Shaping a nanobody for an acidic helical site on a CheC-like protein

How can a binder cover a patch of hydrophobic side chains while also satisfying the carboxylates around it? Burying nonpolar surface is generally favorable, but stripping water from an aspartate or glutamate is costly unless a hydrogen bond or salt bridge takes its place. That is the problem posed by this largely helical site on a CheC-like domain-containing protein from Pseudomonadota. The binder is a nanobody of 113 residues. All structures here are models, and every effect on binding is a computed estimate that no experiment has tested.

Target sequence: MANKIQISELQSDAITELLNIGMGHAASSLSNMVGSEVKLSIPSIELLSRAEAARRISIDPYRRVAAIRQRFYGPFWGDALLLLPQDKSLELVRILVKEEAPLEMLMALEQDALTEIGNVILGCCLGSFGNILAHEITSELPVFLTGSAIEILLGNNHSHSSDDIVMFLRMDFILQAKDIEGYVAFILEIASIDKFKAKVDEYFGLS

Starting nanobody: EVQLVESGGGVVQPGGSLRLSCVASRITSSSSSMAWYRQTPGNQRDWLATISSTGGTAYADSVKGRFTVSRDNAKNTVYLQMNSLRPEDTALYYCRDFIRDYWGQGTLVTVSS

The two are predicted to dock like this:
């Protein structure tokens, strides 16, 4: 099967604008929640295998990642993810605690803290995408995961192959003054990619 | 707005037991980590125990083995079972929604003969 999946320069610009708007809302909400300024990277848009996407998240295949994954549905579908190196996730929990806390306490809170942050970030992004593209997007409850990047991207839910081509949308965030960095990613499966592109074209008046 | 209400405090003899309750209004406690603290006059609040939304627990060394935290998600309630109580456990006991930083008003426990 020839390579027939492509993203035009105009589509890339439009998708970047969509990500910037959605993440801008999420960054504001996160800044309020943690009491610190959040900086965002320029979004990246790539058509990659899942194995290649995992390497974009972590070069070290043994480094553990903490993640919140939220499956979404609508006129297009995929997974929304919030990801951090696991040692950085505990530092983020410490910020939310707003007091000195022993490690045992932080470890017990990690899942709930990341789930709340994921609700804020992923919910804002998906809500903005739905509003901008004028379609309702629904999602499943978030799932907390730990493991290697590839384990997280392949999932337990069947049928994901490391060779599957996906659209990988990524934006990094950094909490100022705390040296905590993380990633927001959206993974669209190959059958969803053309539908997503069509909705983006429709809204931004592309042909 | 979230409100947390503690109950179950009272006077008990050394070696006795009490069970504290913390009821959360207008949220689902299944989505929130909850914690118990206590405070004696003139001191900061001391963390005692935490229970996550999935039932994971952590305890301060001072109460490990004597206190047990549990939850009933259907009732939006978190419990602190306190056994083998000592006079130094006399304090005002608070529950906290840890992520959203809401506190209850506290329930008094007095351990004395």
């Amino acid at each position: 099967m020839a390579n027939k999946i492509q993203i035009s320069e105009l589509q890339s610009d439009a998708i970047t604008e969509l990500l910037n708007i959605g993440m801008g809302h999420a960054a504001s909400s996160l800044s309020n929640m943690v009491g610190s300024e959040v900086k965002l990277s320029i979004p990246s848009i790539e058509l990659l295998s899942r194995a290649e996407a995992a390497r974009r998240i972590s070069i070290d295949p043994y480094r553990r990642v903490a993640a919140i994954r939220q499956r979404f549905y609508g006129p297009f579908w995929g997974d929304a993810l919030l990801l951090l190196p696991q040692d950085k996730s505990l530092e983020l929990v410490r910020i939310l605690v707003k007091e000195e806390a022993p490690l045992e306490m932080l470890m017990a809170l990690e899942q709930d803290a990341l789930t709340e942050i994921g609700n804020v970030i992923l919910g804002c992004c998906l809500g903005s995408f739905g509003n901008i593209l004028a379609h309702e997007i629904t999602s499943e409850l978030p799932v907390f995961l730990t493991g290697s990047a590839i384990e997280i991207l392949l999932g337990n839910n069947h049928s994901h192959s490391s060779d599957d081509i996906v659209m990988f949308l990524r934006m990094d965030f950094i909490l100022q003054a705390k040296d905590i960095e993380g990633y927001v990613a959206f993974i669209l499966e190959i059958a969803s990619i053309d539908k997503f592109k069509a909705k983006v074209d429709e809204y931004f008046g592309l042909s | 707005e979230v409100q947390l209400v503690e109950s179950g405090g009272g006077v008990v003899q050394p070696g006795g037991s009490l069970r504290l309750s913390c009821v959360a209004s207008r949220i689902t406690s299944s989505s929130s980590s909850m914690a118990w603290y206590r405070q004696t006059p003139g001191n900061q609040r001391d963390w005692l125990a935490t229970i996550s939304s999935t039932g994971g627990t952590a305890y301060a060394d001072s109460v490990k083995g004597r206190f047990t935290v549990s939850r009933d998600n259907a009732k939006n309630t978190v419990y602190l079972q306190m056994n083998s109580l000592r006079p130094e456990d006399t304090a005002l006991y608070y529950c906290r929604d840890f992520i959203r930083d809401y506190w209850g008003q506290g329930t008094l426990v007095t351990v004395s003969s």

Residues are numbered sequentially along each chain, without an antibody numbering scheme. At the start, the binder's Trp47, Thr50 and Phe98 together cover target Val97, Pro102, Met105 and Leu109. Among the target's acids, Glu99 meets the binder's Tyr37 and Arg96, Glu104 meets Lys64, Asp112 meets Ser33 and Ser53, and Glu116 meets Arg100. Each trial changes the incumbent, the best design so far, and is compared with it. All changes are in the binder.

1. What follows from changing Ser33 to Met in CDR1 and Ser53 to Lys in CDR2? Predicted affinity is lower. Each serine hydrogen-bonds to target Asp112 through both backbone and side chain. Lysine could in principle pair with that acid, but both hydroxyls are gone and the longer side chains may not fit. The variant has no reliable pose, so this remains an inference.

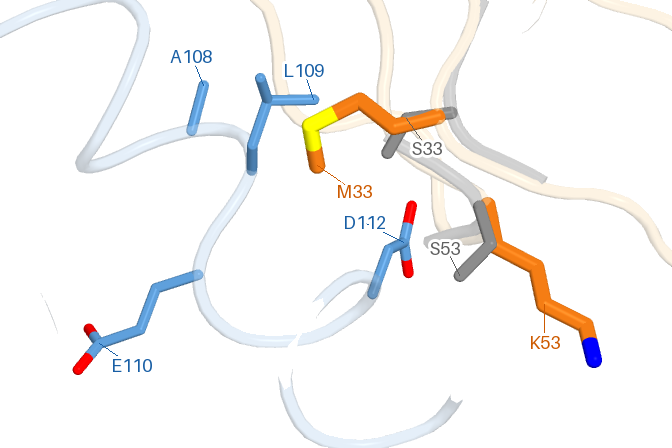
Ser33 to Met and Ser53 to Lys, overlaid on the earlier pose near target Leu109 and Asp112, with old side chains gray, new ones orange and target residues blue. Dashes in these pictures mark polar contacts in a single prediction; a bond that most other predictions lack is treated as absent in the text.

2. How do rings fare at the same positions, with Ser33 to Tyr and Ser53 to His? The variant is predicted to bind more weakly, and its placement is uncertain. Both rings can donate hydrogen bonds, but from much farther out than serine does. They plausibly hold the binder's backbone away from target Asp112.

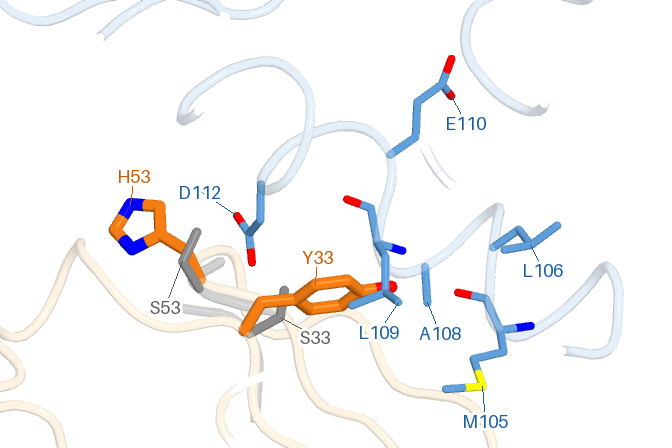
Ser33 to Tyr and Ser53 to His, overlaid on the earlier pose near target Ala108, Leu109 and Asp112.

3. What is the effect of Thr50 to Lys in CDR2 with Phe98 to Thr in CDR3? The pair is predicted to impair binding. Thr50 rests against target Leu109, and Phe98 covers target Val97, Met105 and Leu109. A charge and a hydroxyl probably make poor partners for these nonpolar residues, though no dependable pose shows where they go.

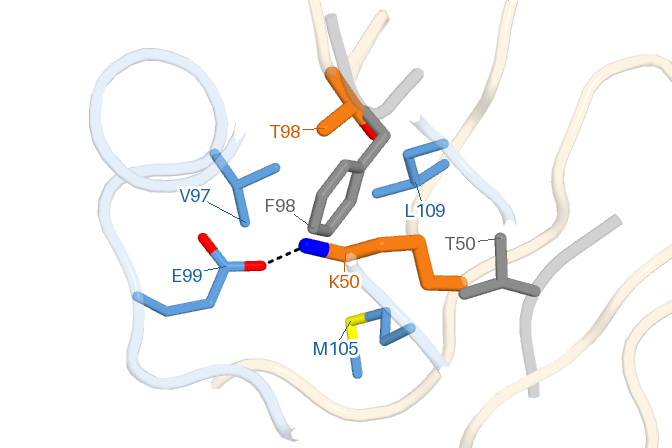
Phe98 to Thr and Thr50 to Lys, with target Val97, Met105 and Leu109.

4. Where does a design with Ser33 to Asn, Thr50 to Val and Tyr59 to Asp rank? It scores below the incumbent and cannot be placed with confidence. Valine keeps threonine's shape beside target Leu109. Asparagine, however, adds bulk at target Asp112, and aspartate brings negative charge to CDR2 where Tyr59 grazes target Glu104. Either could be responsible.

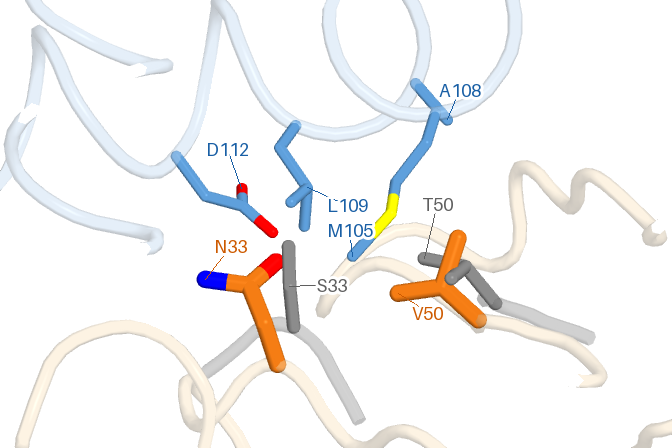
Ser33 to Asn and Thr50 to Val, with target Met105, Leu109 and Asp112.

5. What if Ser33 to Asn is paired with Phe98 to Leu? This is expected to be a weaker binder, again without a trustworthy pose. Leucine preserves nonpolar character opposite target Val97, Met105 and Leu109. Suspicion therefore falls on the recurring asparagine near target Asp112, although neither change is tested alone.

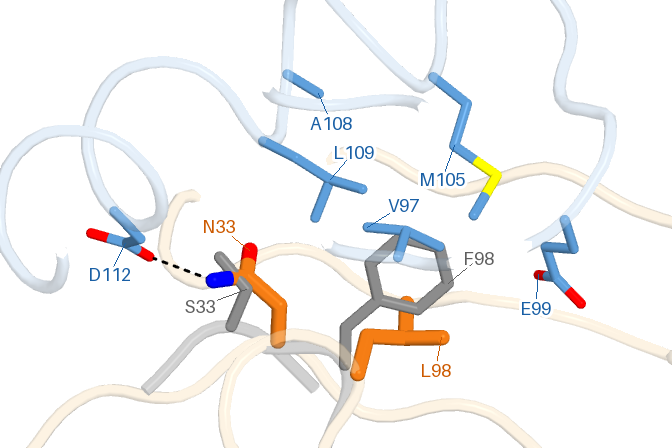
Phe98 to Leu and Ser33 to Asn, with target Val97, Met105, Leu109 and Asp112.

6. How does the binder respond to Ser33 to Ile, Ser53 to Asn and, in CDR3, Arg96 to Tyr? Predicted affinity is lower, and the binding mode is unresolved. Both serine hydroxyls at target Asp112 disappear. So does an arginine that forms a salt bridge with target Glu99 and a hydrogen bond to the backbone of target Val97. Neutral tyrosine is unlikely to do both jobs.

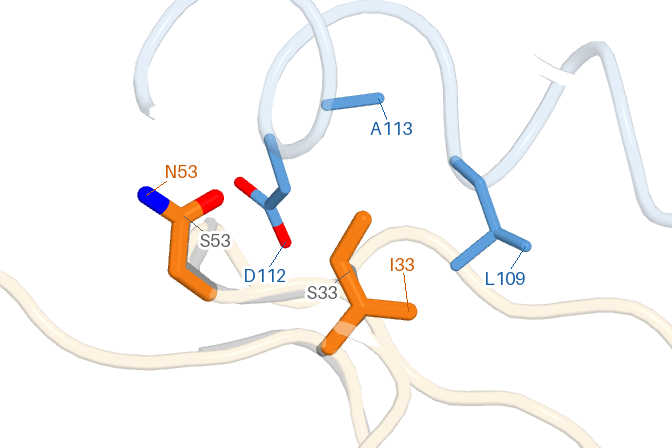
Ser33 to Ile and Ser53 to Asn, overlaid on the earlier pose near target Leu109, Asp112 and Ala113.

7. What comes of Ser33 to Ile with two CDR3 changes, Ile99 to Met and Arg100 to Tyr? The design scores below the incumbent. Ile99 lies against target Ala113 and Glu116, and Arg100 forms a salt bridge with that glutamate. The new contacts cannot be modeled reliably, but like most earlier variants this one enlarges position 33, suggesting crowding at target Asp112.

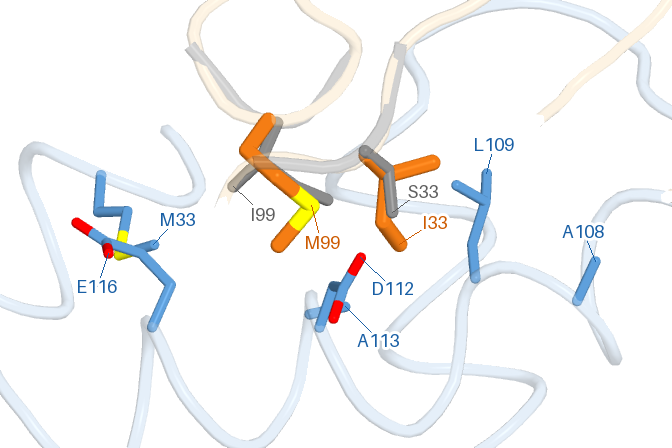
Ile99 to Met and Ser33 to Ile, overlaid on the earlier pose near target Leu109, Asp112, Ala113 and Glu116.

8. What happens with Ser33 to Gly and Ser53 to Thr? The variant is predicted to bind more tightly and becomes the incumbent. Gly33 gives up serine's side-chain contacts but keeps the backbone hydrogen bond to target Asp112. Thr53 retains both kinds of hydrogen bond and now also presses against that aspartate. Glycine may make room while threonine improves the fit, but their contributions cannot be separated.

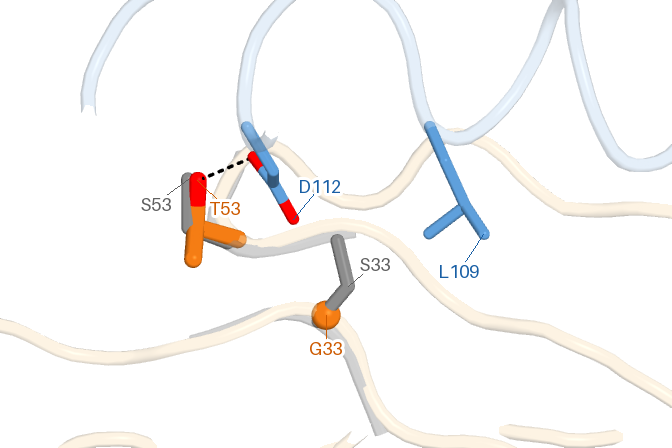
Ser33 to Gly and Ser53 to Thr, with target Leu109 and Asp112.

9. How do Ser30 to Arg in CDR1 and Ser52 to Ala in CDR2 affect the design? Predicted affinity is essentially unchanged, so neither is kept. Ser30 has no persistent target contact, whereas Arg30 forms a salt bridge with target Glu116. Ala52 brushes target Ala108 and Asp112 just as serine does. The new bridge may add little because the binder's Arg100 already serves that acid.

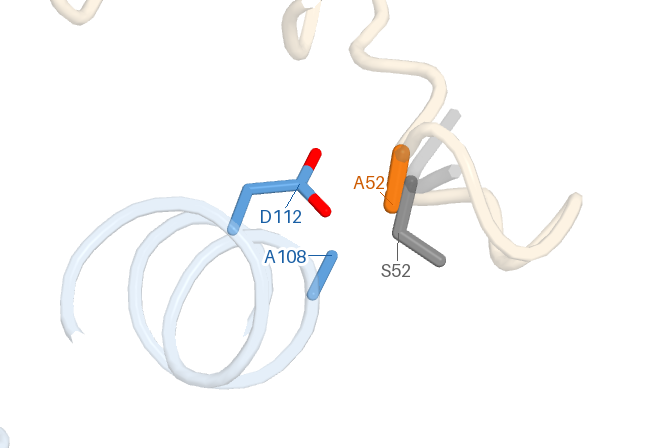
Ser52 to Ala, with target Ala108 and Asp112.

10. What results from Ser32 to Glu in CDR1, together with Thr50 to Arg and Phe98 to Glu? Predicted affinity is much lower, and no credible pose emerges. Ser32 skims target Asp112, so glutamate there risks repulsion. Thr50 touches target Leu109, and Phe98 now lies against target Val97, Leu109 and Ala113. Burying charges on that nonpolar surface is probably costly.

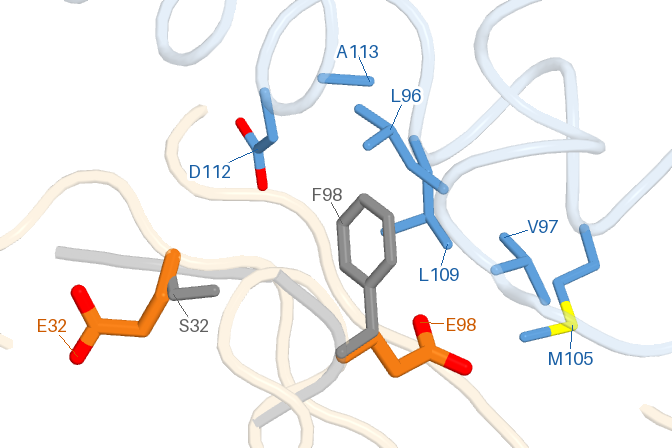
Phe98 to Glu and Ser32 to Glu, overlaid on the earlier pose near target Val97, Leu109, Asp112 and Ala113.

11. How do two aromatic changes, Ser32 to Tyr and Thr50 to Trp, compare? They are predicted to impair binding severely. Tryptophan would suit target Leu109 chemically, but it is far larger than the threonine that already reaches it. Tyrosine likewise adds bulk near target Asp112. Crowding is a reasonable guess, since the variant's position is undetermined.

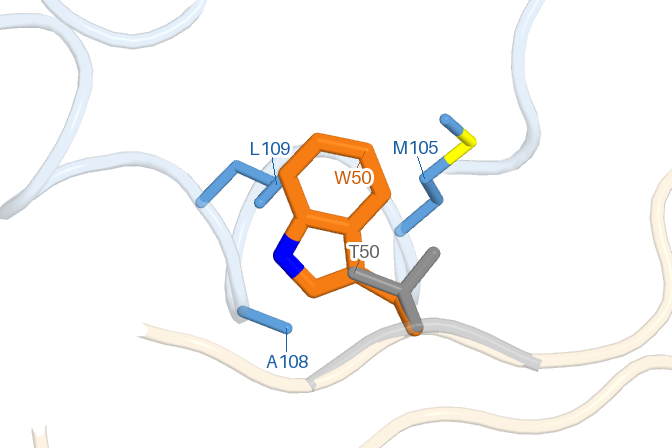
Thr50 to Trp, overlaid on the earlier pose near target Met105, Ala108 and Leu109.

12. What do Ser32 to Thr and Phe98 to Val do together? The design is expected to be a much stronger binder and takes over as incumbent. Thr32 keeps a light contact with target Asp112 and adds one with Glu116. Val98 holds on to target Val97 and Leu109, trading Ala113 for Met105. A compact hydrocarbon may let the surfaces nest better. The earlier threonine and leucine at 98 came with other suspect changes, and valine too is not tested alone.

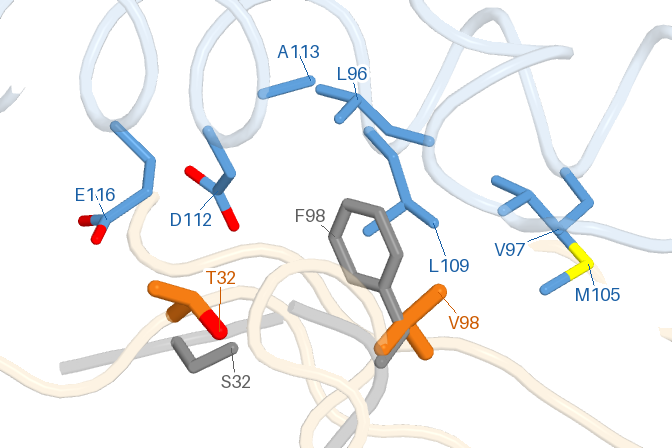
Phe98 to Val and Ser32 to Thr, with target Val97, Met105, Leu109, Asp112 and Glu116.

13. What is the outcome of Ala58 to Phe in CDR2 with Val98 to Gly? The variant is predicted to bind more weakly. Phe58 extends alanine's contact with target Glu104 to Met105 and Ala108, but Gly98 only grazes target Val97. The binder shifts, and its Trp47, Thr50 and Ile99 gain contacts with target Glu99, Met105 and Leu96, respectively. Meanwhile its Trp47 leaves target Pro102, Lys64 loses its salt bridge, and Arg96 loses its backbone partner. The gains apparently cannot offset these losses and the gap at 98.

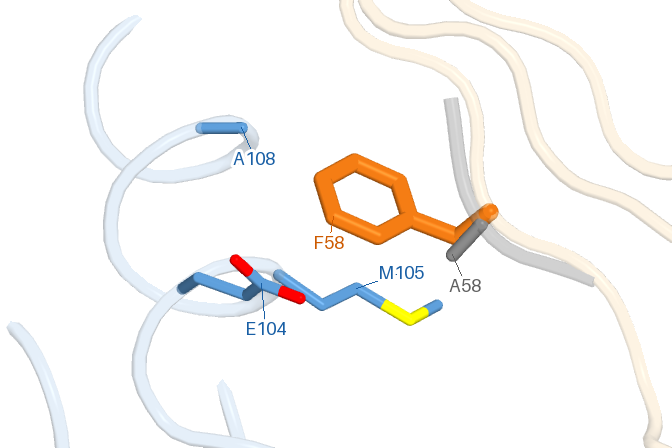
Ala58 to Phe, with the old binder overlaid on the new pose near target Glu104, Met105 and Ala108.

14. How does CDR2 take Ser52 to Tyr and Thr54 to Leu? The design scores far below the incumbent, with no convincing pose. Ser52 only brushes target Ala108 and Asp112, and Thr54 target Gln111. Light contact need not mean spare room: larger side chains here may displace the binder's intervening Thr53 from target Asp112.

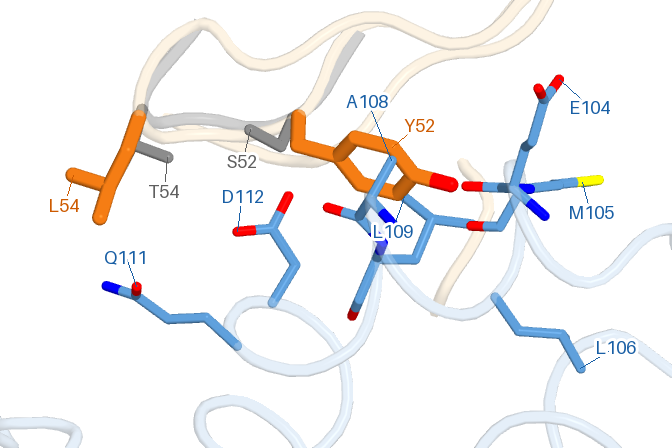
Ser52 to Tyr and Thr54 to Leu, overlaid on the earlier pose near target Ala108, Gln111 and Asp112.

15. What about Thr32 to Tyr and Gly33 to Leu in CDR1? This is expected to be a far weaker binder, and its orientation is in doubt. Thr32 lightly meets target Asp112 and Glu116, while Gly33 bonds to Asp112 through its backbone. Bulk probably obstructs that close approach, consistent with every earlier variant carrying a residue larger than serine at 33.

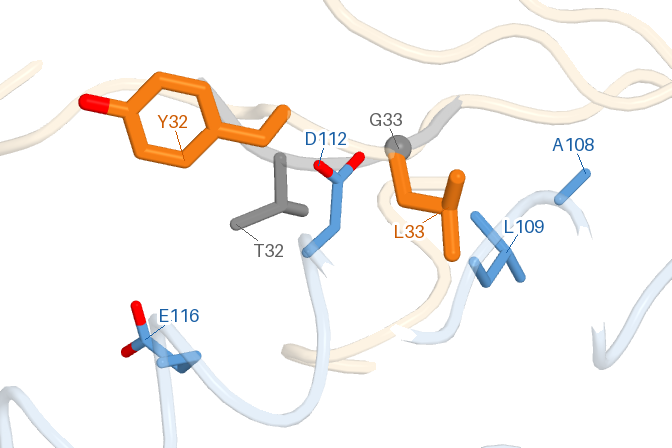
Gly33 to Leu and Thr32 to Tyr, overlaid on the earlier pose near target Asp112 and Glu116.

16. Where do Thr50 to Val, Tyr59 to Asn and Arg100 to Tyr leave the design? It scores about level with the incumbent, which stays. Val50 touches target Met105 as well as Leu109, and Asn59 grazes target Glu104 as tyrosine does. Tyr100 replaces the salt bridge to target Glu116 with a hydrogen bond and packing. Unless opposing effects cancel, Val50 and Tyr100 are tolerated, pointing to their companion changes as the trouble in trials 4 and 7.

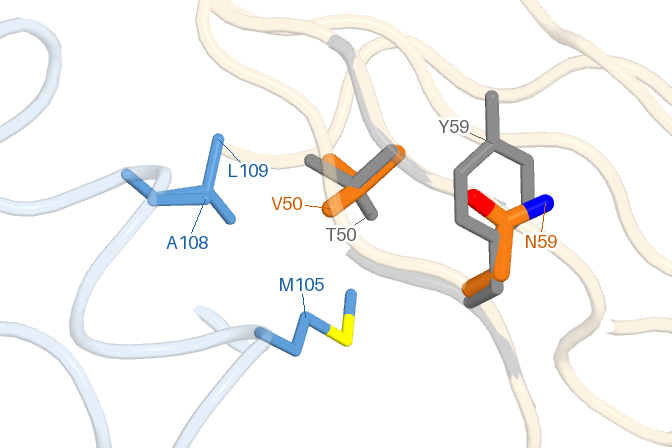
Thr50 to Val and Tyr59 to Asn, with target Met105, Ala108 and Leu109.

17. What do Gly55 to Leu, Gly56 to Val and Ala58 to Val bring to CDR2? They are predicted to improve binding, and all are kept. Val56 reaches target Ala108 where glycine has no steady contact, Val58 still lies against target Glu104, and Leu55 stays clear of the target. The binder's Thr50 gains target Met105, while its Lys64 loses the salt bridge to Glu104. Added nonpolar contact plausibly outweighs that loss, though no single change can claim the credit.

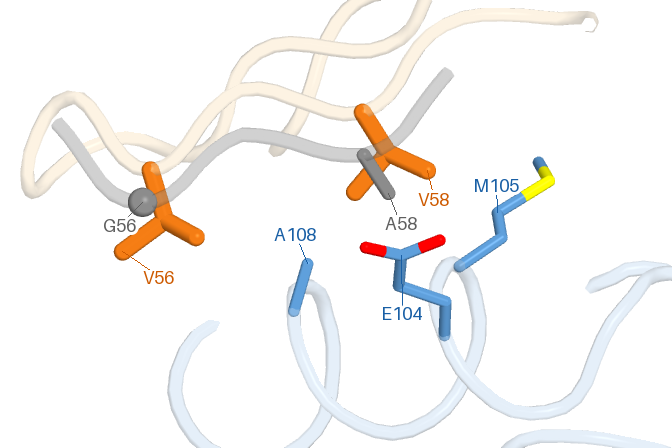
Ala58 to Val and Gly56 to Val, with target Glu104, Met105 and Ala108.

The best design overall is that of trial 17, which also carries the changes from trials 8 and 12. Its predicted affinity is much higher than that of the starting nanobody, and its interface is modeled with confidence.

Final nanobody: EVQLVESGGGVVQPGGSLRLSCVASRITSSSTGMAWYRQTPGNQRDWLATISTTLVTVYADSVKGRFTVSRDNAKNTVYLQMNSLRPEDTALYYCRDVIRDYWGQGTLVTVSS

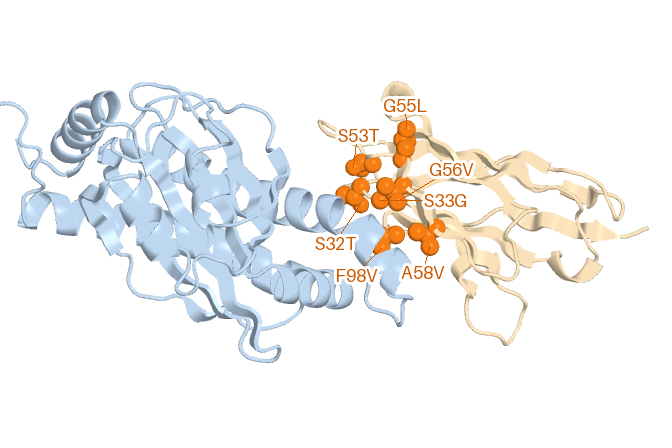
The final complex, with the target pale blue, the binder pale orange and side chains that differ from the start as orange spheres.

What, then, does this target want? At its Asp112, the predictions favor a close approach, with glycine at binder position 33 for a backbone hydrogen bond and threonine at 53 for backbone and hydroxyl bonds. Small neighbors suit this region, including the binder's Thr32, which finishes against target Glu116.

For target Val97, Met105 and Leu109, they favor compact, uncharged side chains: valine at 98 and threonine or valine at 50. The binder's Trp47 covers target Pro102 and Met105, its valines at 56 and 58 meet target Ala108 and Glu104, and its Ile99 lies along target Asp112, Ala113 and Glu116.

Around the edge, the favored design pairs binder Tyr37 and Arg96 with target Glu99, binder Arg100 with target Glu116, and binder Asp101 with target Lys98. Tyrosine appears workable at 100, and extra salt bridges bring no assured gain.

The predictions disfavor anything larger than serine at 33, bulky residues at 32, 50 and 52 to 54, charges facing the nonpolar patch, and glycine at 98. Because every trial combines changes, these preferences are inferred from patterns across variants.